The target was ribonuclease P protein subunit p14 from Gnathostomata.

Target sequence: MPAPATTYERIVYKNPSEYHYMKVRLEFQDGGVGLNAAQFKQLLISALKELFGEVDAALPLDVLTYEEKTLSAILRICSSGLVKLWSSLTLLGSYKGKNCAFRVIQVSPFLLALSGNSRELVLN

Starting binder sequence: DRRFPEEDARTAELALSAALEIAAARADDGFARTLSIGRDDRGRVRVTVAFRRDGRPEARVVDVVERLDEDTVVIDIWTFPLN

In silico complex, binder last:
């Protein structure tokens, strides 16, 4: 629980936004394995399937960018799937018998905010 | 099976979206530097967002008070002093 707050406000928040975007990186504890974009996407789908089952693994999920050298990606997920995706990535601990974890670097409902602040943000 | 109830997942999504909009509006680069989601002691959705503003760390905690409809929540936004 956080320390005592200095201020607060109560608001009514409405957002019919369809998509959220996540910047993520896969990190291995020792060395690692290379993944191409298809393998990277399959890992994401498998993580969703493991935690939430076959139906939720079919949620629309796009890898918008992928850099093989850094195992980094920008993902797009429908807003209803964001919590499921984030939970699945947080709980992933291994790939092909090697210890690893996803690092969620940034999450935004606004793709333009990502592209405006990153020289390496590329949409395919 | 660790499935989120459907109502709780959508509520969490709205709270995450609100927190991201705070960072987009207030942060120097428009991005959250950290973003975490959980539940408080009463089981209500809580999102913590931190970002940099004017080169300094700043944080907000978003607590969901009530969900009014599919796309609308009542939230409390708490500001904490950071150095």
């Amino acid at each position: 629980m956080p320390a005592p707050a200095t201020t607060y406000e109560r608001i009514v928040y409405k957002n019919p936004s369809e998509y959220h975007y996540m910047k993520v990186r896969l990190e291995f504890q020792d060395g690692g394995v290379g993944l191409n974009a298809a393998q990277f996407k399959q890992l994401l789908i498998s993580a969703l399937k493991e935690l939430f089952g076959e139906v939720d693994a079919a949620l629309p999920l796009d890898v918008l960018t992928y850099e093989e050298k850094t195992l980094s990606a920008i993902l797009r997920i429908c807003s209803s799937g964001l919590v499921k995706l984030w939970s699945s990535l947080t709980l992933l601990g291994s790939y092909k018998g090697k210890n690893c974890a996803f690092r969620v670097i940034q999450v935004s409902p606004f793709l333009l905010a990502l592209s405006g602040n990153s020289r390496e943000l590329v949409l395919n | 099976d660790r499935r989120f109830p459907e109502e709780d997942a959508r509520t969490a999504e709205l709270a995450l979206s609100a927190a991201l909009e705070i960072a987009a509006a207030r942060a120097d680069d428009g991005f959250a530097r950290t973003l975490s989601i959980g539940r408080d002691d009463r089981g209500r959705v809580r999102v913590t967002v931190a970002f940099r503003r004017d080169g300094r760390p700043e944080a907000r905690v978003v607590d969901v008070v009530e969900r009014l409809d599919e796309d609308t929540v009542v939230i409390d936004i708490w500001t904490f002093p950071l150095n």

All structures and effects described here were computed predictions, and none was confirmed by experiment.

## Trial 1

The binder received R to E at position 3 (loop), L to I at position 14 and E to I at position 21 (both helix 1), and L to E at position 35 (strand 1). The variant scored level with its parent, the starting design, which was retained. Position 21 exchanged a hydrogen bond to target Y13 for packing against target L64 and R76, while I14 leaned more closely on Y13, possibly compensating. Positions 3 and 35 stayed unengaged.

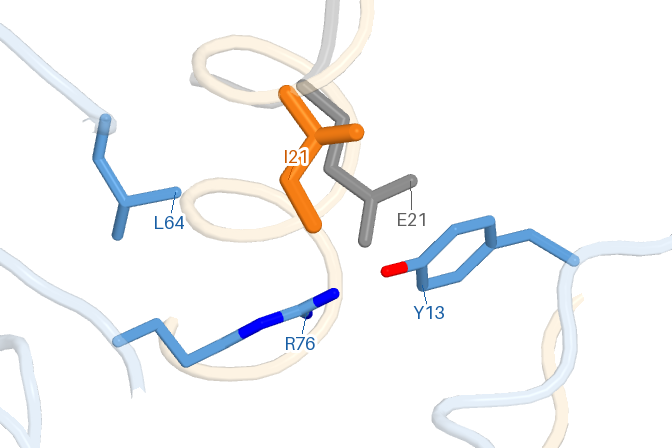
E to I at position 21 with target Y13, L64 and R76, showing the old side chain in gray, the new in orange and target residues in blue. These views use one predicted model apiece and draw its polar contacts as dashes; the text follows the consensus of the predictions, so the two can differ.

## Trial 2

L to F at position 35 was combined with D to W at position 71 (loop), V to D at position 74 and I to N at position 77 (both strand 4). Predicted affinity decreased. The variant could not be placed reliably, leaving its contacts unknown. In the parent, D71 lay against target N15 and P16, V74 against target R10, and I77 against target E9 and I11. Polar replacements may have disrupted the strand's packing, but no substitution was isolated.

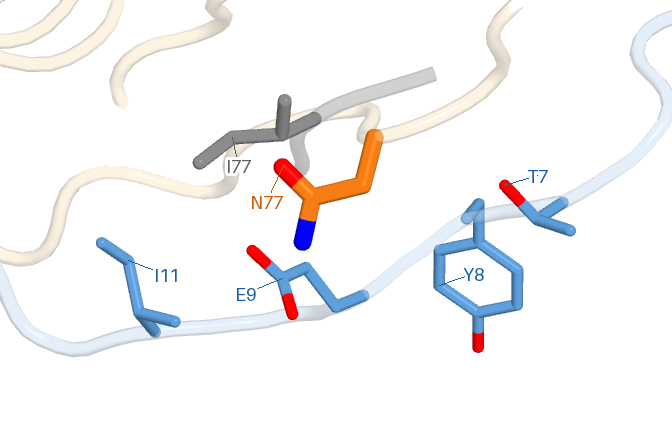
I to N at position 77, overlaid on the parent's pose, with target T7, Y8, E9 and I11.

## Trial 3

I to V at position 75, in strand 4, left predicted affinity essentially unchanged and was not kept. The shorter valine no longer reached target Y13 but preserved the backbone hydrogen bond and packing with target I11, which apparently sufficed.

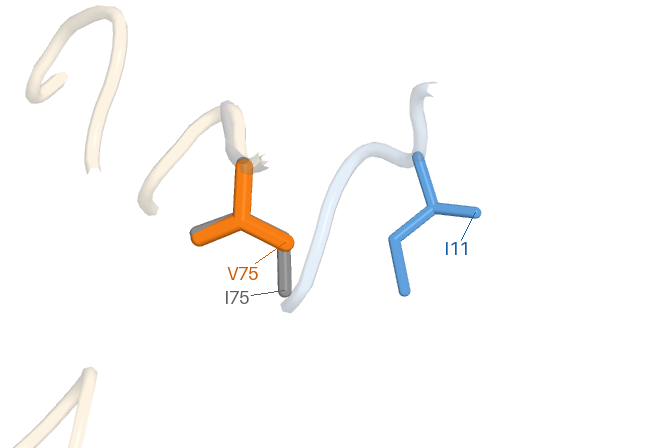
I to V at position 75 beside target I11.

## Trial 4

With F to V at position 31, in a loop, the binder scored about the same, and the parent stayed. Valine touched target A37 and V63, whereas phenylalanine had no lasting partner, but this added hydrophobic contact brought no evident benefit.

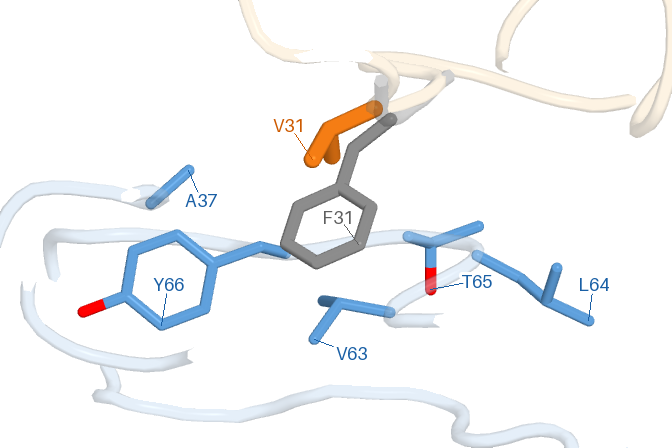
F to V at position 31 near target A37 and V63 through Y66.

## Trial 5

Pairing F to V at position 31 with T to I at position 34, in strand 1, greatly increased predicted affinity, and the variant became the parent. The binder shifted, setting V31 against target K41, while I34 gained packing and a backbone hydrogen bond with target L64. Binder R10, E13 and L14 engaged target S17, Y19 and N15, respectively. Because V31 alone had been neutral, the more hydrophobic I34 probably drove the gain, alone or together with V31.

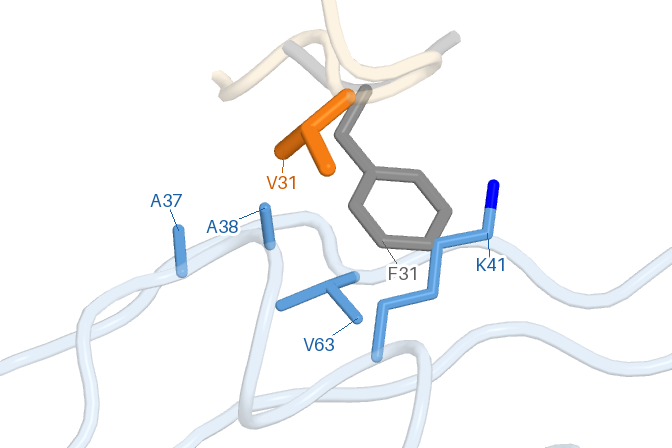
F to V at position 31 with target A37, A38, K41 and V63.

## Trial 6

S to P at position 17, in helix 1, scored far below the parent. Serine had rested on target Y13 and hydrogen-bonded to target N15 and R76; proline, which has no hydrogen-bond donor, only grazed Y13. The binder moved and its R10 and E13 lost contacts, suggesting that this placement of the helix accommodated proline poorly.

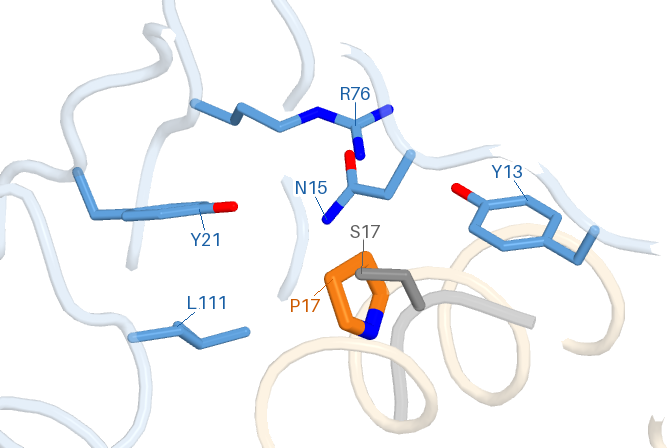
S to P at position 17 among target Y13, N15, Y21, R76 and L111.

## Trial 7

E to W at position 13 (helix 1), L to K at position 35, W to Y at position 78 and F to M at position 80 were together predicted to diminish binding. The last two, in strand 4, kept their partners, while K35 lost only marginal contacts. W13 met target F110 but gave up glutamate's packing with target Y19 and hydrogen bond to target Y21, a plausible though unisolated cause.

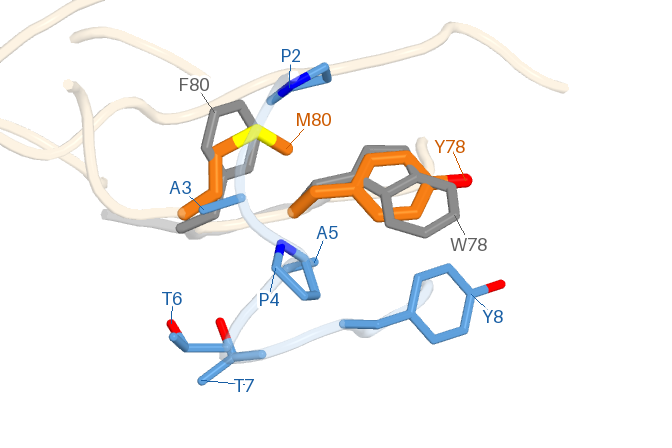
W to Y at position 78 and F to M at position 80 along target P2 through Y8.

## Trial 8

A to L at position 9, in helix 1, sharply decreased predicted affinity. Alanine had lightly brushed target F110, whereas leucine found no stable partner. The binder shifted and its E13 left target Y19 and Y21, perhaps because the larger side chain did not fit this arrangement.

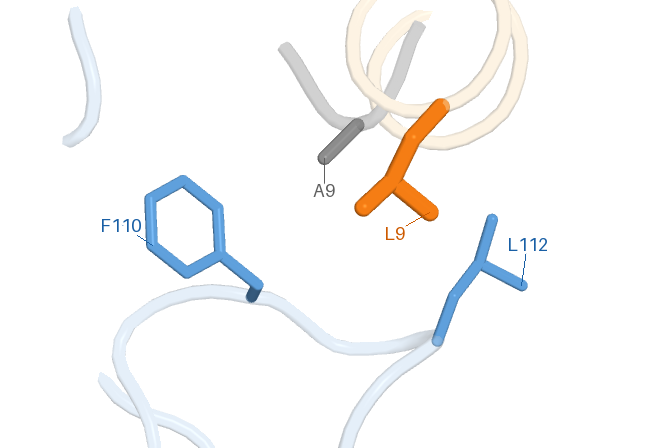
A to L at position 9 near target F110 and L112.

## Trial 9

V to A at position 73 and I to V at position 75, both in strand 4, together scored below the parent. Their backbone hydrogen bonds survived, but neither shortened side chain packed against target Y13. V75 alone had been tolerated in the earlier parent, so the cost may have come from uncovering the aromatic ring at both positions.

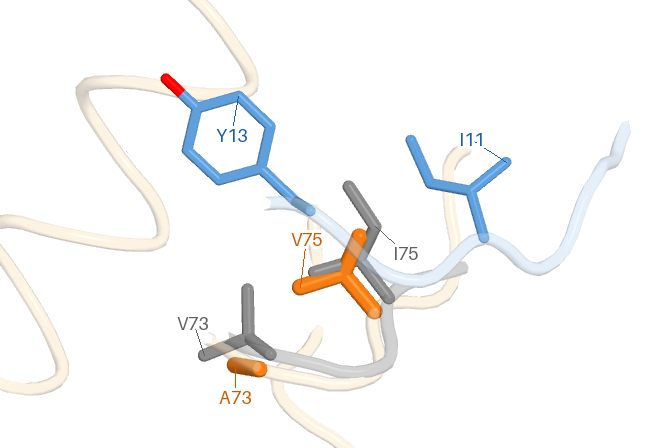
V to A at position 73 and I to V at position 75 with target I11 and Y13.

## Trial 10

R to P at position 3 was predicted to diminish binding greatly. Unlike the unengaged arginine, proline reached target S87, and the repositioned binder also met target L82, Q106 and V107. These gains apparently did not offset the contacts lost with target S17, Y19 and Y21.

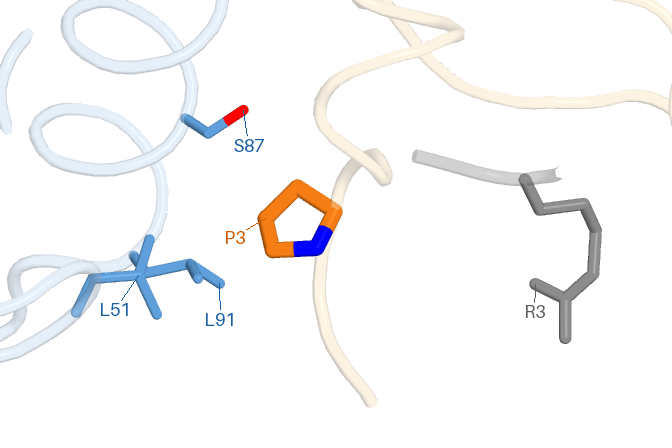
R to P at position 3 with target L51, S87 and L91.

## Trial 11

After I to S at position 37, in strand 1, predicted affinity decreased. Isoleucine had nestled against target L111, and the small, polar serine offered no replacement, consistent with a preference for hydrophobic bulk here.

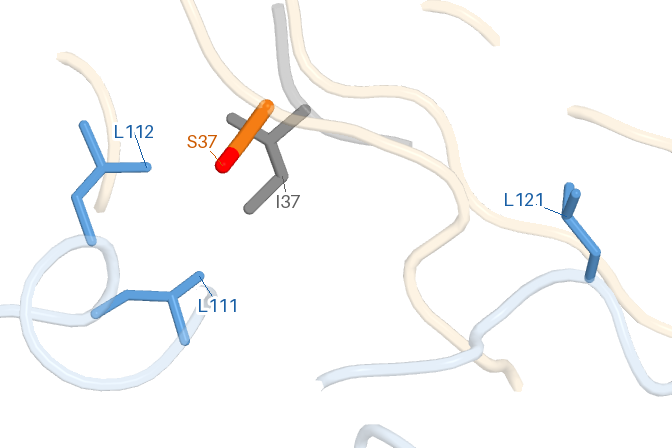
I to S at position 37 near target L111, L112 and L121.

## Trial 12

I to P at position 34 scored below the parent. Both the packing and the backbone hydrogen bond with target L64 disappeared as the binder moved. Proline lacks an amide hydrogen and constrains the backbone, which probably disfavored strand pairing.

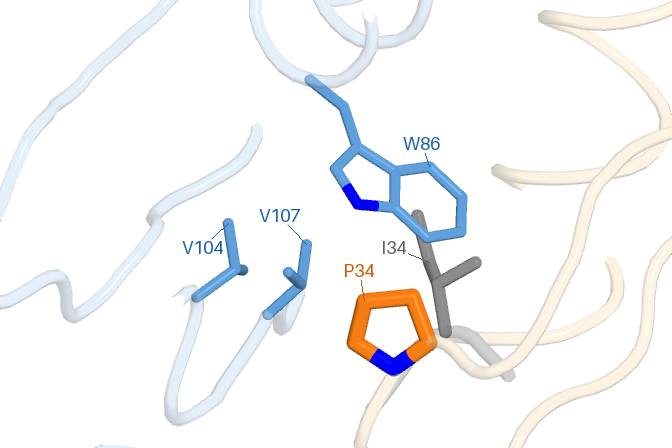
I to P at position 34 with target W86, V104 and V107.

## Trial 13

This trial combined E to P at position 6 (helix 1), S to P at position 17, D to P at position 41 (loop) and V to A at position 73. It scored above the parent and replaced it. Helix 1 settled against a target helix: P17 left target Y13, N15 and R76 for S79, binder L16 packed against target L82 and V83, and binder E13 formed a salt bridge with target K84. A73 kept only its backbone bond to target Y13, while P6 and P41 had no stable partners. The new placement may explain why P17, costly alone, was now accommodated, though no single substitution could be credited.

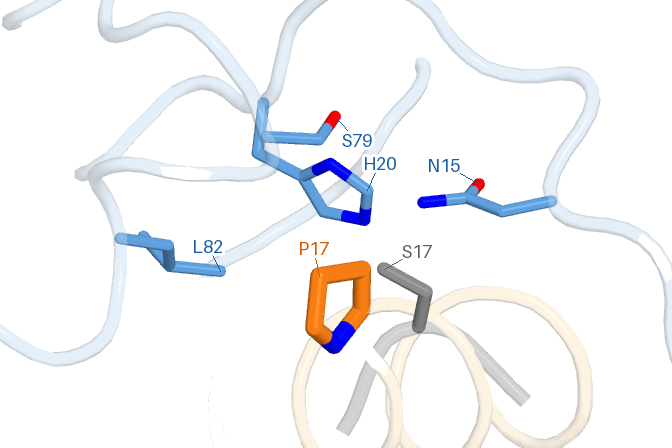
S to P at position 17 with target N15, H20, S79 and L82.

## Trial 14

A to L at position 9, repeated on the new parent, increased predicted affinity and was carried forward. Where alanine had been unengaged, leucine lay against target K84, presumably along its aliphatic stem, and binder R3 reached target L91. The contrast with trial 8 suggested that the value of bulk here depended on the surface facing the helix.

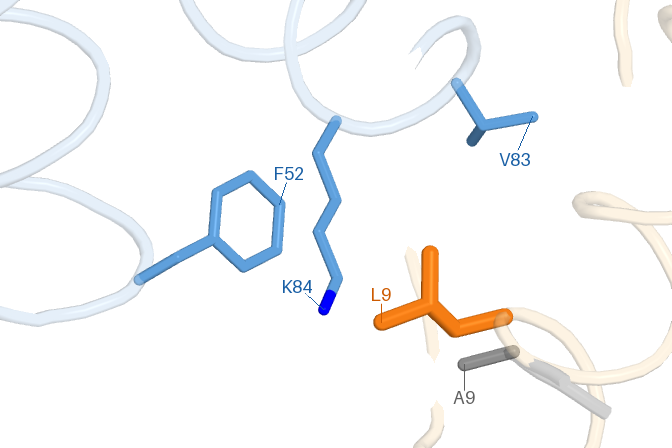
A to L at position 9 beside target F52, V83 and K84.

## Trial 15

V to I at position 74 scored on a par with the parent and was not adopted. Both branched side chains rested against target R10, and the extra carbon found no new partner.

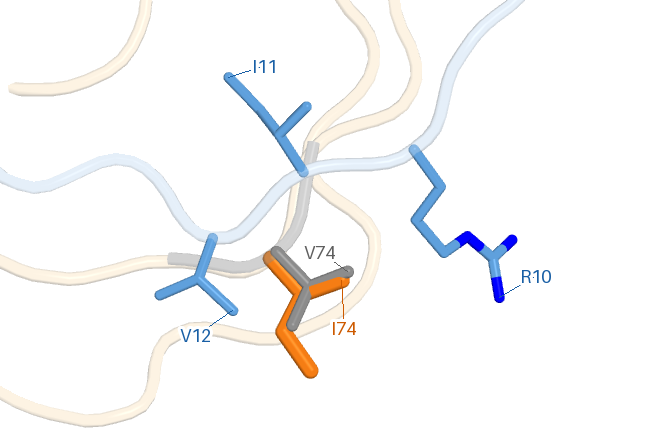
V to I at position 74 with target R10, I11 and V12.

## Trial 16

In helix 1, A to L at position 18 and R to H at position 26 were jointly predicted to diminish binding. L18 contacted target Y13 as alanine had, H26 lost arginine's faint contact with target E9, and binder D71 lost its backbone hydrogen bond to target N15. Crowding by leucine or loss of positive charge near E9 could have been responsible.

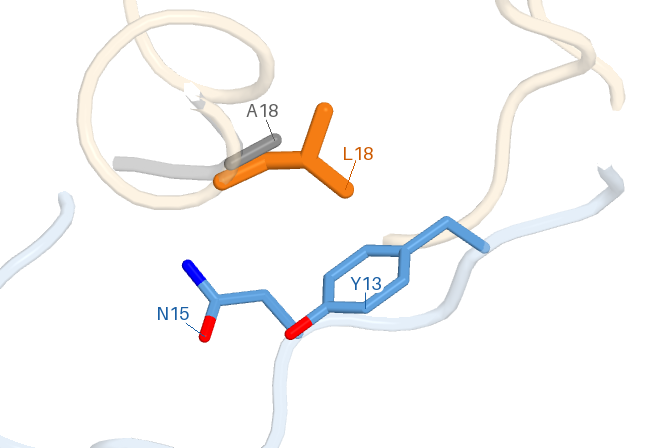
A to L at position 18 near target Y13 and N15.

## Trial 17

R to M at position 60, in strand 3, was predicted to boost binding and was retained. Neither residue contacted the target consistently, so direct contacts did not explain the gain. Binder R26 acquired a salt bridge with target E9 as binder I77 lost its packing there, suggesting an indirect effect.

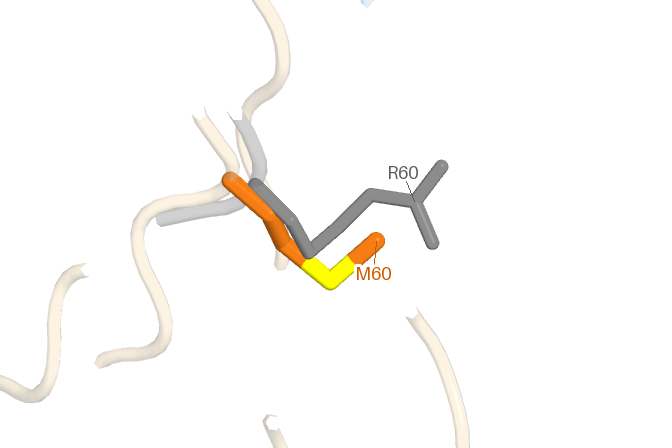
R to M at position 60, with no target residue close enough to draw.

## Trial 18

With V to F at position 31 and V to I at position 74, predicted affinity decreased. F31 kept valine's contacts with target Q106 and A113 and added S108 and L114, while I74 stayed against target R10. Since I74 had been neutral in trial 15, phenylalanine was the likelier cause, perhaps fitting poorly despite its wider reach.

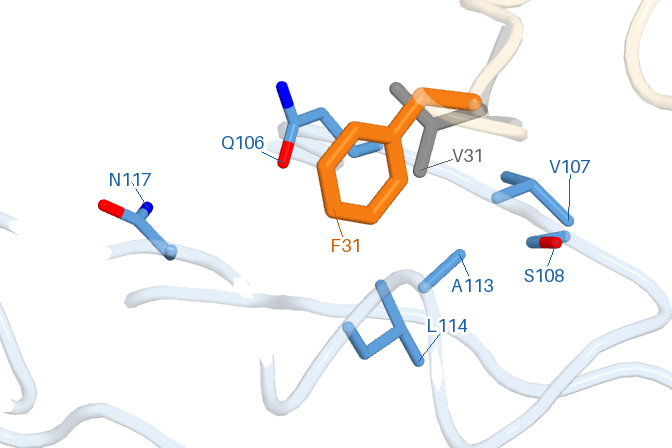
V to F at position 31 among target Q106, S108, A113 and L114.

## Final design and target preferences

The best design came from trial 17 and scored far above the start. It carried the new residues P6, L9, P17, V31, I34, P41, M60 and A73.

Final binder sequence: DRRFPPEDLRTAELALPAALEIAAARADDGVARILSIGRDPRGRVRVTVAFRRDGRPEAMVVDVVERLDEDTAVIDIWTFPLN

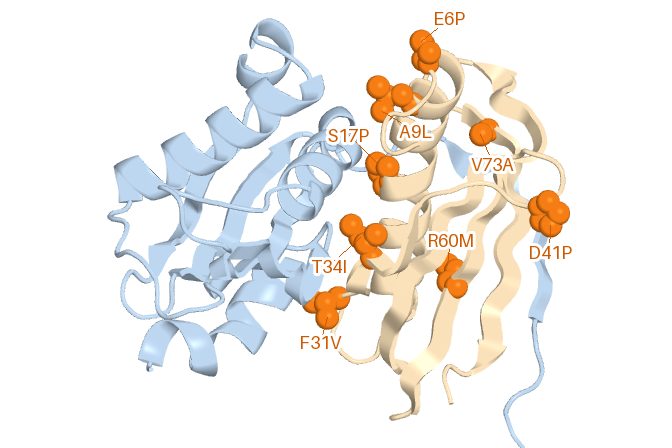
The final complex, with the target in pale blue, the binder in pale orange and side chains that differ from the start as orange spheres.

The predictions favored backbone pairing of binder positions 71, 73, 75, 77 and 79 with target N15, Y13, I11, E9 and T7, respectively. Branched hydrophobic side chains suited binder positions 74, 75 and 77, and binder D76 and R26 supplied complementary charges for target R10 and E9.

On a second surface, they favored aliphatic binder residues: L9 and L16 against target L82 through K84, L20 against target L82 and V107, I34 and I37 around target W86, and a compact V31 beside target Q106 and A113. Acidic binder E13 matched target K84, and methionine was preferred to arginine at position 60.

The predictions disfavored proline at binder position 34, serine at 37 and probably phenylalanine at 31 in the final arrangement, as well as shortening 73 and 75 together. Polar residues at 74 and 77 were suspect, although tested only in combination. P17 and L9 were favored only in designs whose helix had moved, so each needed to be judged against the target surface it faced.